The target is epoxyqueuosine reductase QueH from an Actinomycetes bacterium: MKGRALLHVCCGPCAIEPVSALSGRWDLTAYYYNPNIHPLREYARRMATAKTFLQSEGVRFLSAPYDPDQYSNAIGEDTARPGRCARCYSLRLSAAACAAQELGVEAFTTTLLVSPYQDREQILEAGREASGRAGVEFLEEDFRPGYRAARQTARERGMYRQKYCGCRYSEEEAPSSTST
The starting binder is a minibinder of 94 residues: MKNMLEFMKEIAKKLAEKYGDKFSVKFTLPKDYAPAHLHYSGGTIHFTDEGVKDDEKVELSVFKVNGNLHDFLDEKIITIDDDVDEFLEEVIKK

This is the structural model for those sequences.
């Protein structure tokens, strides 16, 4: 019998590798919680992409109401890296752990762990803290080895592929390297 | 004369009037997954009318509200000429 786990989903392409890596061991429920994404149009675009992919994989899809004030309040005046991102990880992983506890599932993890460009150490720290408060196991997975293959799959499927994490501060900071 | 934005708003208003905050709906344009959202949660409705044309297909997604856990129930591709009442009633009875 598979254990039950919650997968926090930041976007559709980001879910490809975690779903593949975890579905053999875990019965997954996806949770889309991303108050950091701005504007509403970007949030909904990413949500729809994730929902469509997760449905195609037979994964139950949950979302939170879009409440960007939760992000604004969590960041406060700390609008620069790395403090902004640390607070954002804490906000989202706290919500994921609480959702996992409410659902009564055994564990949780996040699609944030697939990106080689995110701060893995800060994500792990946020996950451990959320785990301790909610009493739900945080799976410290390393999905990065599947990152390139997942990007190719997303391209082949015509999935929306974003070039920044989704918050307004990261959009302004996005390196011109996306042009190469 | 009916337009797609007003059609989407009317769907959301009917749900809010009949079921309060027990269900939410979201609308998405299939083209490039660009949104034309209506999001209802706790009596708050969020709209965008960017790029919504009257002759477009729109994906209507229905969620059951359980606090901060909005459980996806079902979806349907609709046009401005569709009658969605039967679909909504069947989805919500689940």
């Amino acid at each position: 019998m598979k254990g039950r786990a919650l997968l926090h989903v930041c976007c559709g392409p980001c879910a490809i590798e975690p779903v593949s890596a975890l579905s053999g061991r875990w019965d997954l429920t996806a949770y889309y919680y991303n108050p950091n994404i701005h504007p509403l149009r970007e949030y909904a675009r990413r949500m729809a992409t994730a929902k469509t992919f997760l449905q195609s994989e037979g994964v139950r899809f949950l979302s939170a109401p879009y409440d960007p004030d939760q992000y604004s309040n969590a960041i406060g005046e700390d609008t620069a890296r790395p403090g902004r991102c640390a607070r954002c990880y804490s906000l989202r992983l706290s919500a994921a752990a609480c959702a996992a506890q409410e659902l009564g599932v055994e564990a949780f993890t996040t699609t944030l762990l697939v990106s080689p460009y995110q701060d893995r150490e800060q994500i792990l720290e946020a996950g451990r803290e959320a785990s301790g408060r909610a009493g739900v196991e945080f799976l410290e997975e390393d999905f990065r080895p599947g990152y390139r293959a997942a990007r190719q799959t997303a391209r082949e499927r015509g999935m929306y592929r974003q070039k920044y994490c989704g918050c307004r501060y990261s959009e302004e900071e996005a390196p011109s390297s996306t042009s190469t | 004369m009916k337009n797609m934005l007003e059609f989407m708003k009317e769907i959301a208003k009917k749900l809010a009037e009949k079921y309060g905050d027990k269900f939410s709906v979201k609308f998405t344009l299939p083209k490039d997954y660009a949104p034309a959202h209506l999001h209802y949660s706790g009596g708050t409705i969020h709209f965008t009318d960017e790029g919504v044309k009257d002759d477009e297909k729109v994906e209507l997604s229905v969620f059951k509200v359980n606090g901060n856990l909005h459980d996806f129930l079902d979806e349907k591709i609709i046009t401005i000429d569709d009658d969605v009442d039967e679909f909504l009633e069947e989805v919500i009875k689940k």

QueH belongs to the pathway that makes queuosine, a modified nucleoside found in tRNA. Where does the binder sit on it? Target helices supply Leu40, Arg41, Ala44, Arg45, Met47, Ala48, Lys51 and Gln55, with Ala99, Glu102 and Leu103 further along. Target strands add Tyr31, Phe61, Leu62 and Ser63, and loops add Arg60, Ala64, Pro65 and Tyr66. The site is therefore mixed: greasy patches studded with positive charges. The binder meets it mainly with its strands and the loops between them. Every pose and every verdict here is computed, not measured at the bench, so real binding remains unknown.

The starting binder is the first working design. What happens with Y33E + H37L + H70V + E75S? Tyr33, in a loop, only grazes target Arg45. His37, on strand 2, packs against Leu40, Arg41 and Ala44. On strand 5, His70 packs on Pro65 and pairs backbone to backbone with Ser63, while Glu75 forms a salt bridge with Lys51 and a hydrogen bond to Gln55. The variant is predicted to weaken binding greatly, so the working design stands. The model offers no trustworthy pose, so new contacts cannot be read. Serine has no charge to offer Lys51, which may contribute, but four substitutions came together.

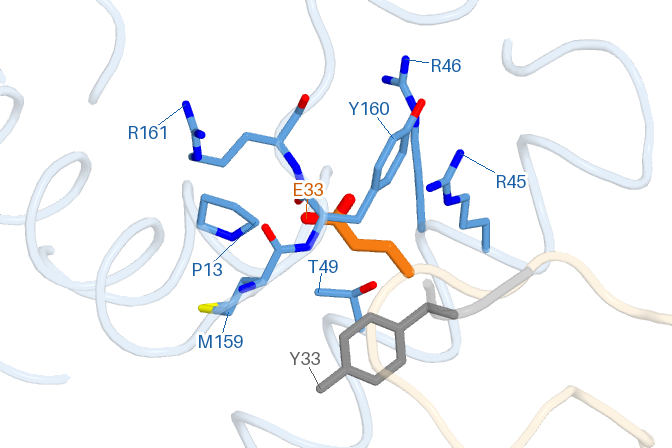
Y33E laid onto the earlier design's pose, with the old side chain gray, the new one orange, and target residues including Arg45, Thr49 and Met159 blue. Throughout, dashed lines are the polar contacts of just the one model drawn; the discussion ignores those that don't recur across predictions.

Can the binder accept A34G + L69Y? Ala34 sits in the loop, lightly touching Arg41 and Arg45. Leu69, on strand 5, packs among Tyr31, Ala99 and Leu103 of the target. By the model, this variant is far less likely to bind, and it is set aside. Again the pose is too uncertain to interpret. Tyrosine is larger and more polar than leucine, so it may suit this greasy pocket poorly, though A34G is not tested separately.

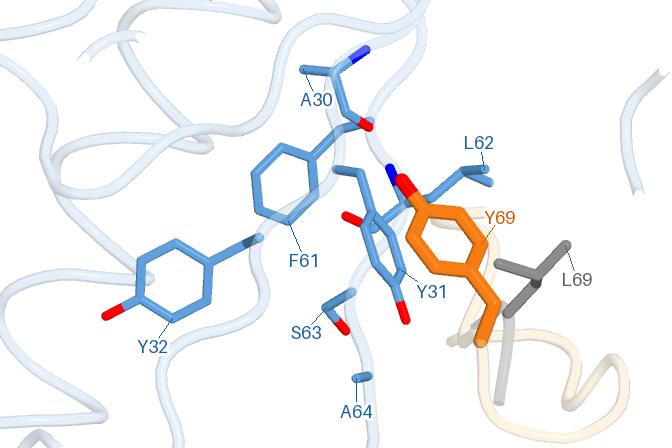
L69Y laid onto the earlier design's pose, with target residues including Tyr31, Leu62 and Ser63.

What about N68K + F72L? Asn68, in the loop before strand 5, makes a backbone hydrogen bond to target Tyr31. Phe72, on strand 5, packs on Lys51, Gln55 and Phe61 and pairs with Phe61 through the backbone. The pair is predicted to be deleterious, plainly though not drastically, and the working design is unchanged. Leu72 keeps all of Phe72's contacts, and Tyr33 now packs on Arg45. Lys68, however, only brushes Tyr31, Ser63, Ala64 and Pro65, and the backbone bond is gone. That loss may be part of the cost.

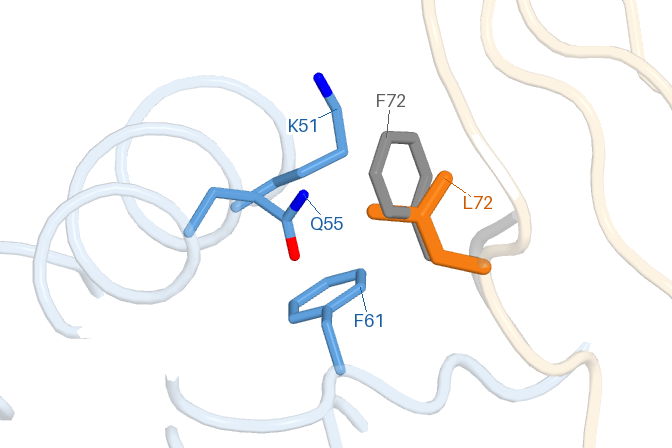
F72L beside target residues Lys51, Gln55 and Phe61.

Now consider P35W + E50D + N68Y + H70M. Pro35, in a loop, packs on Arg41 and Ala44. Glu50, in another loop, packs on Arg41 and forms a salt bridge with it. Asn68 and His70 hold the backbone bonds to Tyr31 and Ser63 already described. Does the combination help? It is predicted to weaken binding severely, and nothing is carried forward. No dependable pose emerges. Tryptophan is much bulkier than proline and may crowd its site, but the four changes cannot be separated.

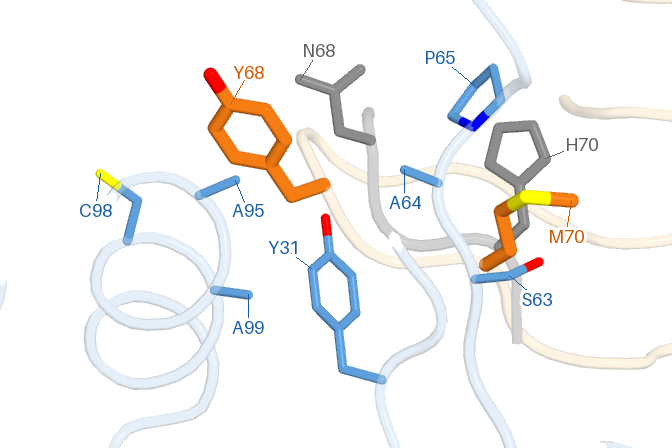
N68Y and H70M, with target residues including Tyr31, Ser63, Ala64 and Pro65.

Does P35W fare differently when its partner is E50W? Pro35 still faces Arg41 and Ala44, and Glu50 still pairs with Arg41. The model rates the variant as far less likely to bind, so the working design remains as it was. The interface cannot be placed with confidence. Trp50 is neutral where Glu50 was negative, so Arg41 probably loses a charge partner.

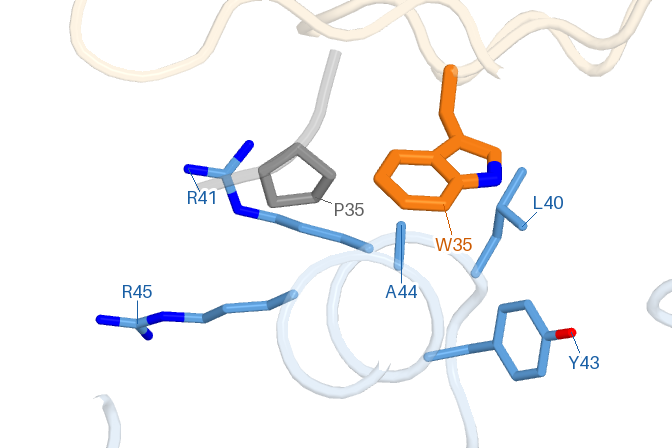
P35W laid onto the earlier design's pose, with target residues including Leu40, Arg41, Ala44 and Arg45.

And P35G + H46Q + F47I + F72L? Pro35 and Phe72 make the contacts given above, while His46 and Phe47, neighbors on strand 3, lie lightly against Leu40, His46 also reaching Tyr66. This substitution set is predicted to be strongly deleterious and is dropped. With no reliable pose, the contacts explain little. Glycine has no side chain with which to cover Arg41 and Ala44, which is one possible factor among four.

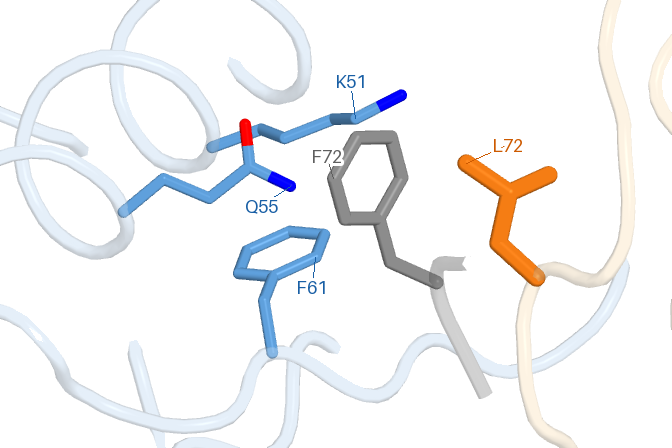
F72L beside target residues Lys51, Gln55 and Phe61.

Would larger side chains help, as in T28W + D32Q + S41M + L69M? Thr28, on strand 1, packs on Ala48. Asp32, in the following loop, makes a backbone hydrogen bond to Arg45. Ser41, on strand 2, skims Pro65, and Leu69 fills its greasy pocket. Binding is predicted to weaken clearly, and the working design holds. Yet Trp28 reaches Ala44, Ala48 and Lys51, and Met69 packs on Tyr31, Leu62, Ala99, Glu102 and Leu103. Against that, the backbone bond at position 32 disappears, Met41 finds no steady partner, and His39 lets go of Pro65. The lost contacts may outweigh the added ones.

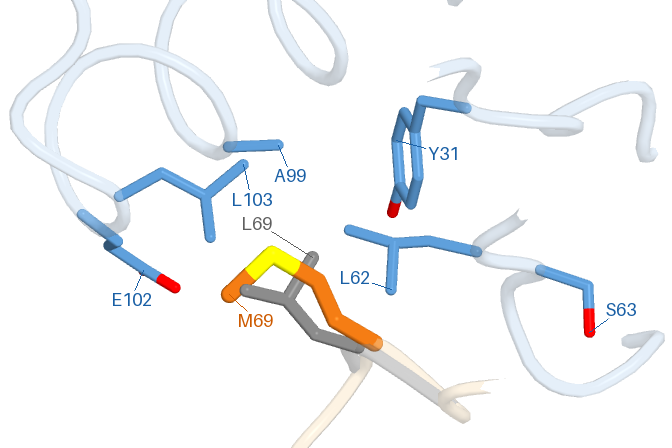
L69M, with target residues including Tyr31, Leu62, Ala99 and Leu103.

How does S41M do beside D71Y? Ser41 merely skims Pro65, but Asp71, on strand 5, packs on Leu62 and forms a salt bridge with Arg60. The variant is much less likely to bind, by the model, and is not kept. Its pose is unreliable. Tyrosine carries no negative charge to answer Arg60, a likely weakness, though S41M may share the blame.

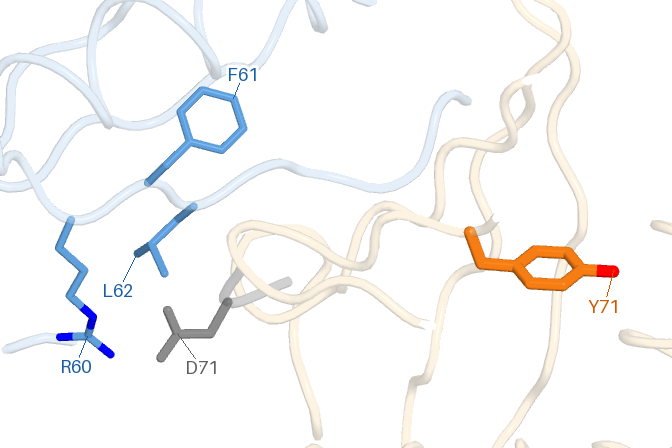
D71Y laid onto the earlier design's pose, with target residues Arg60, Phe61 and Leu62.

What if L69Y is joined by Y33V? Tyr33 grazes Arg45, and Leu69 packs on Tyr31, Ala99 and Leu103. The answer is a large predicted loss of binding, leaving the working design in place. No credible pose is available. The size and polarity of Tyr69 again offer a plausible reason, while the effect of Val33 stays unresolved.

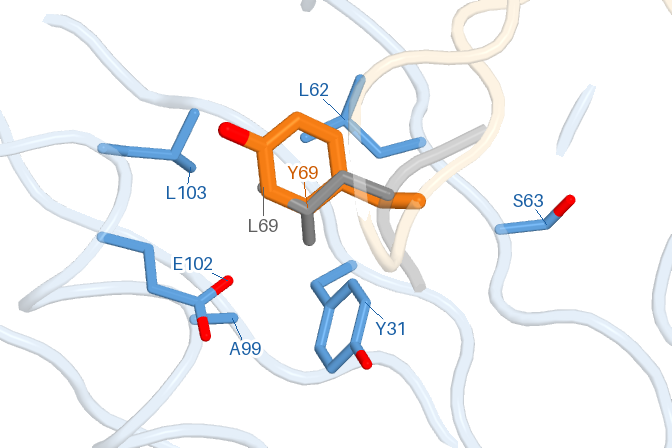
L69Y, with target residues including Tyr31, Leu62, Ala99 and Leu103.

Is P35D + F47Y any better? Pro35 packs on Arg41 and Ala44, and Phe47 just reaches Leu40. The variant is predicted to be neutral, so it does not replace the working design. Asp35 packs on Arg41 and gains a salt bridge with it, but gives up Ala44; Tyr47 touches Leu40 as lightly as before. Perhaps the new charge pairing offsets the lost packing.

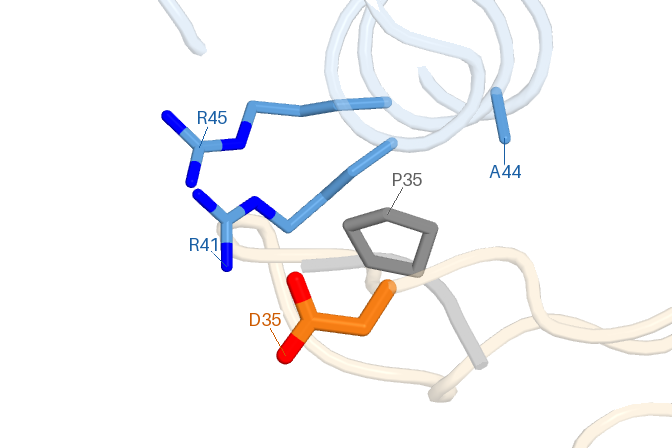
P35D beside target residues Arg41, Ala44 and Arg45.

Next, N66H + N68D. Asn66, near the end of strand 4, has no steady target contact, whereas Asn68 holds the backbone bond to Tyr31. Does a negative charge at 68 serve? The model predicts a marked weakening, and the variant is discarded. His66 still contacts nothing steadily; Asp68 brushes Ser63, Ala64 and Pro65 without the bond to Tyr31. Losing that bond may matter, but the contacts do not explain so large a drop.

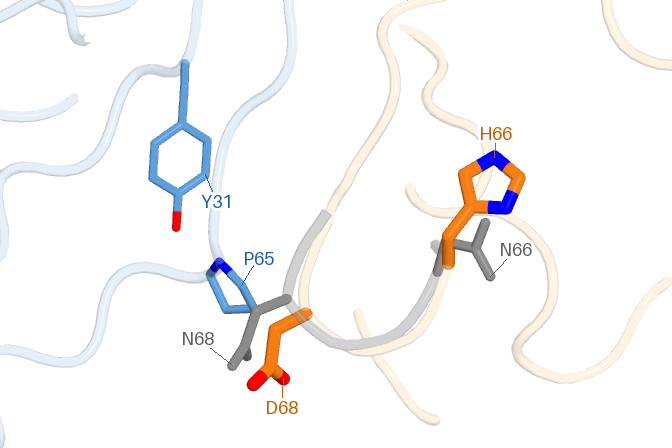
N68D and N66H, with target residues Tyr31 and Pro65.

Could two acids help near the target's basic residues, as in Y33E + S61D? Tyr33 touches Arg45 lightly, and Ser61, on strand 4, does the same with Lys51. The pair is predicted to be highly deleterious, and the working design is retained. No firm pose appears. Opposite charges should attract here, so simple charge reasoning does not account for the result.

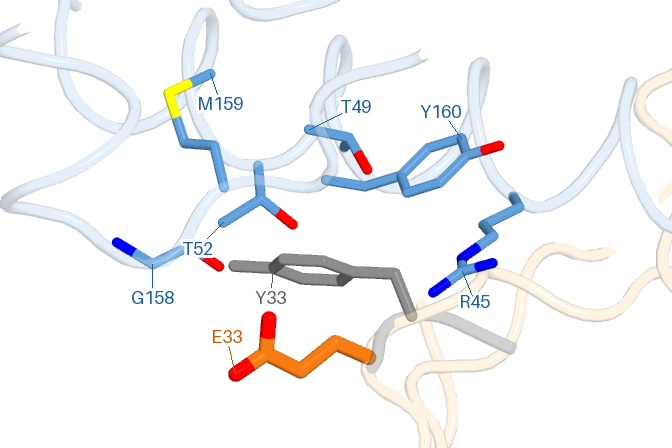
Y33E laid onto the earlier design's pose, with target residues including Arg45, Thr49 and Met159.

What do D32E + N68T do, given that both original residues make backbone hydrogen bonds, to Arg45 and Tyr31 respectively? They are predicted to weaken binding to a plain degree, and neither is adopted. Glu32 has no steady contact, Thr68 only brushes Ser63, Ala64, Pro65 and Glu102, and His39 loses Pro65. Since glutamate keeps aspartate's charge, the missing backbone bonds are the likelier concern.

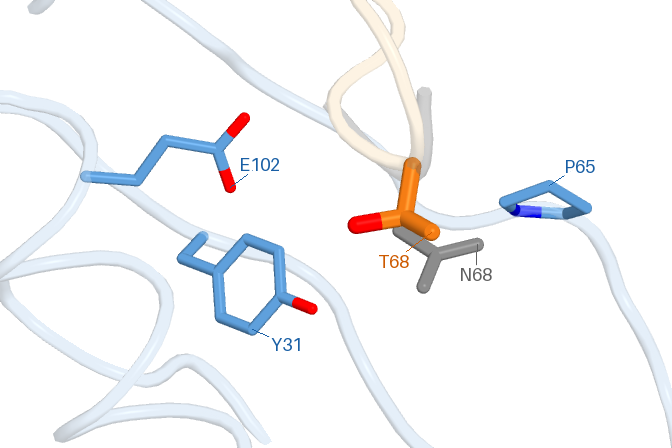
N68T, with target residues Tyr31, Pro65 and Glu102.

Then T28D + I45E + H46Q + F72L: which way does it go? Thr28 packs on Ala48, Ile45 on strand 3 has no steady contact, His46 grazes Leu40 and Tyr66, and Phe72 covers Lys51, Gln55 and Phe61. This variant is predicted to strengthen binding greatly, and all four substitutions enter the working design. Asp28 still packs on Ala48 and adds a salt bridge with Lys51. Gln46 packs on Leu40, Leu72 keeps Phe72's contacts, and Glu45 touches nothing steadily. Elsewhere, Pro35 reaches Arg45 and Ser61 hydrogen-bonds to Lys51, while His39 leaves Pro65. The new charge pair at Lys51 is a reasonable explanation, but not an isolated one.

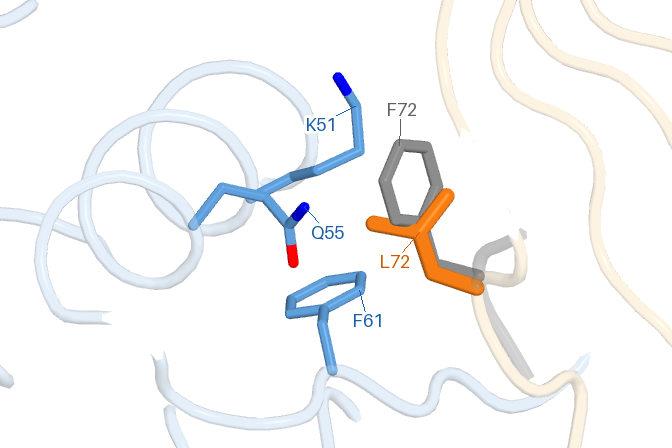
F72L beside target residues Lys51, Gln55 and Phe61.

Starting from that improved design, what do A34S + G42K add? Neither Ala34 nor Gly42, both in loops, has a steady target contact. The variant is predicted to be beneficial, by a plain margin, and both substitutions are kept. Ser34 hydrogen-bonds to Arg41, Lys42 still lacks a steady contact, and Tyr40 gains a hydrogen bond to the backbone of Tyr66. Serine's polarity plausibly suits Arg41, although the share due to G42K is unknown.

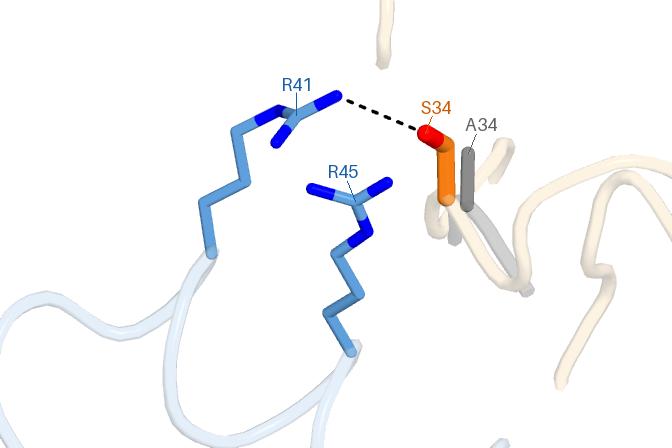
A34S beside target residues Arg41 and Arg45.

The overall best is this last working design, the start plus T28D + A34S + G42K + I45E + H46Q + F72L: MKNMLEFMKEIAKKLAEKYGDKFSVKFDLPKDYSPAHLHYSKGTEQFTDEGVKDDEKVELSVFKVNGNLHDLLDEKIITIDDDVDEFLEEVIKK

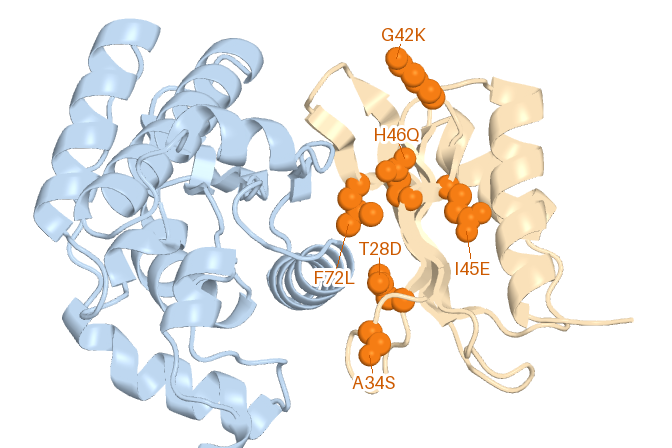
The whole final complex, with the target pale blue, the binder pale orange, and side chains that differ from the start shown as orange spheres.

What, then, does this target want from a binder? The predictions favor acids facing its basic residues: Asp28, Glu59 and Glu75 around Lys51, and Asp71 at Arg60. Charge alone is not enough, since variants carrying Y33E or S61D do poorly. They also favor a compact, greasy residue at 69; tyrosine appears only in strongly weakened variants, and methionine in a weakened one despite ample contact. Position 72 accepts leucine, whose contacts match phenylalanine's, yet F72L appears in both poor and good company.

The backbone bonds of Asp32 to Arg45 and Asn68 to Tyr31 look worth protecting, because every substitution tried at either position belongs to a weakened variant. Position 34 seems to welcome a small polar side chain near Arg41. At 35, proline works and aspartate looks tolerable, while tryptophan and glycine occur only in variants that fare badly. Keeping Tyr33 and His70 is the cautious choice. Above all, the predictions favor adding a contact without giving up those already made, and most of these lessons rest on substitutions tested together.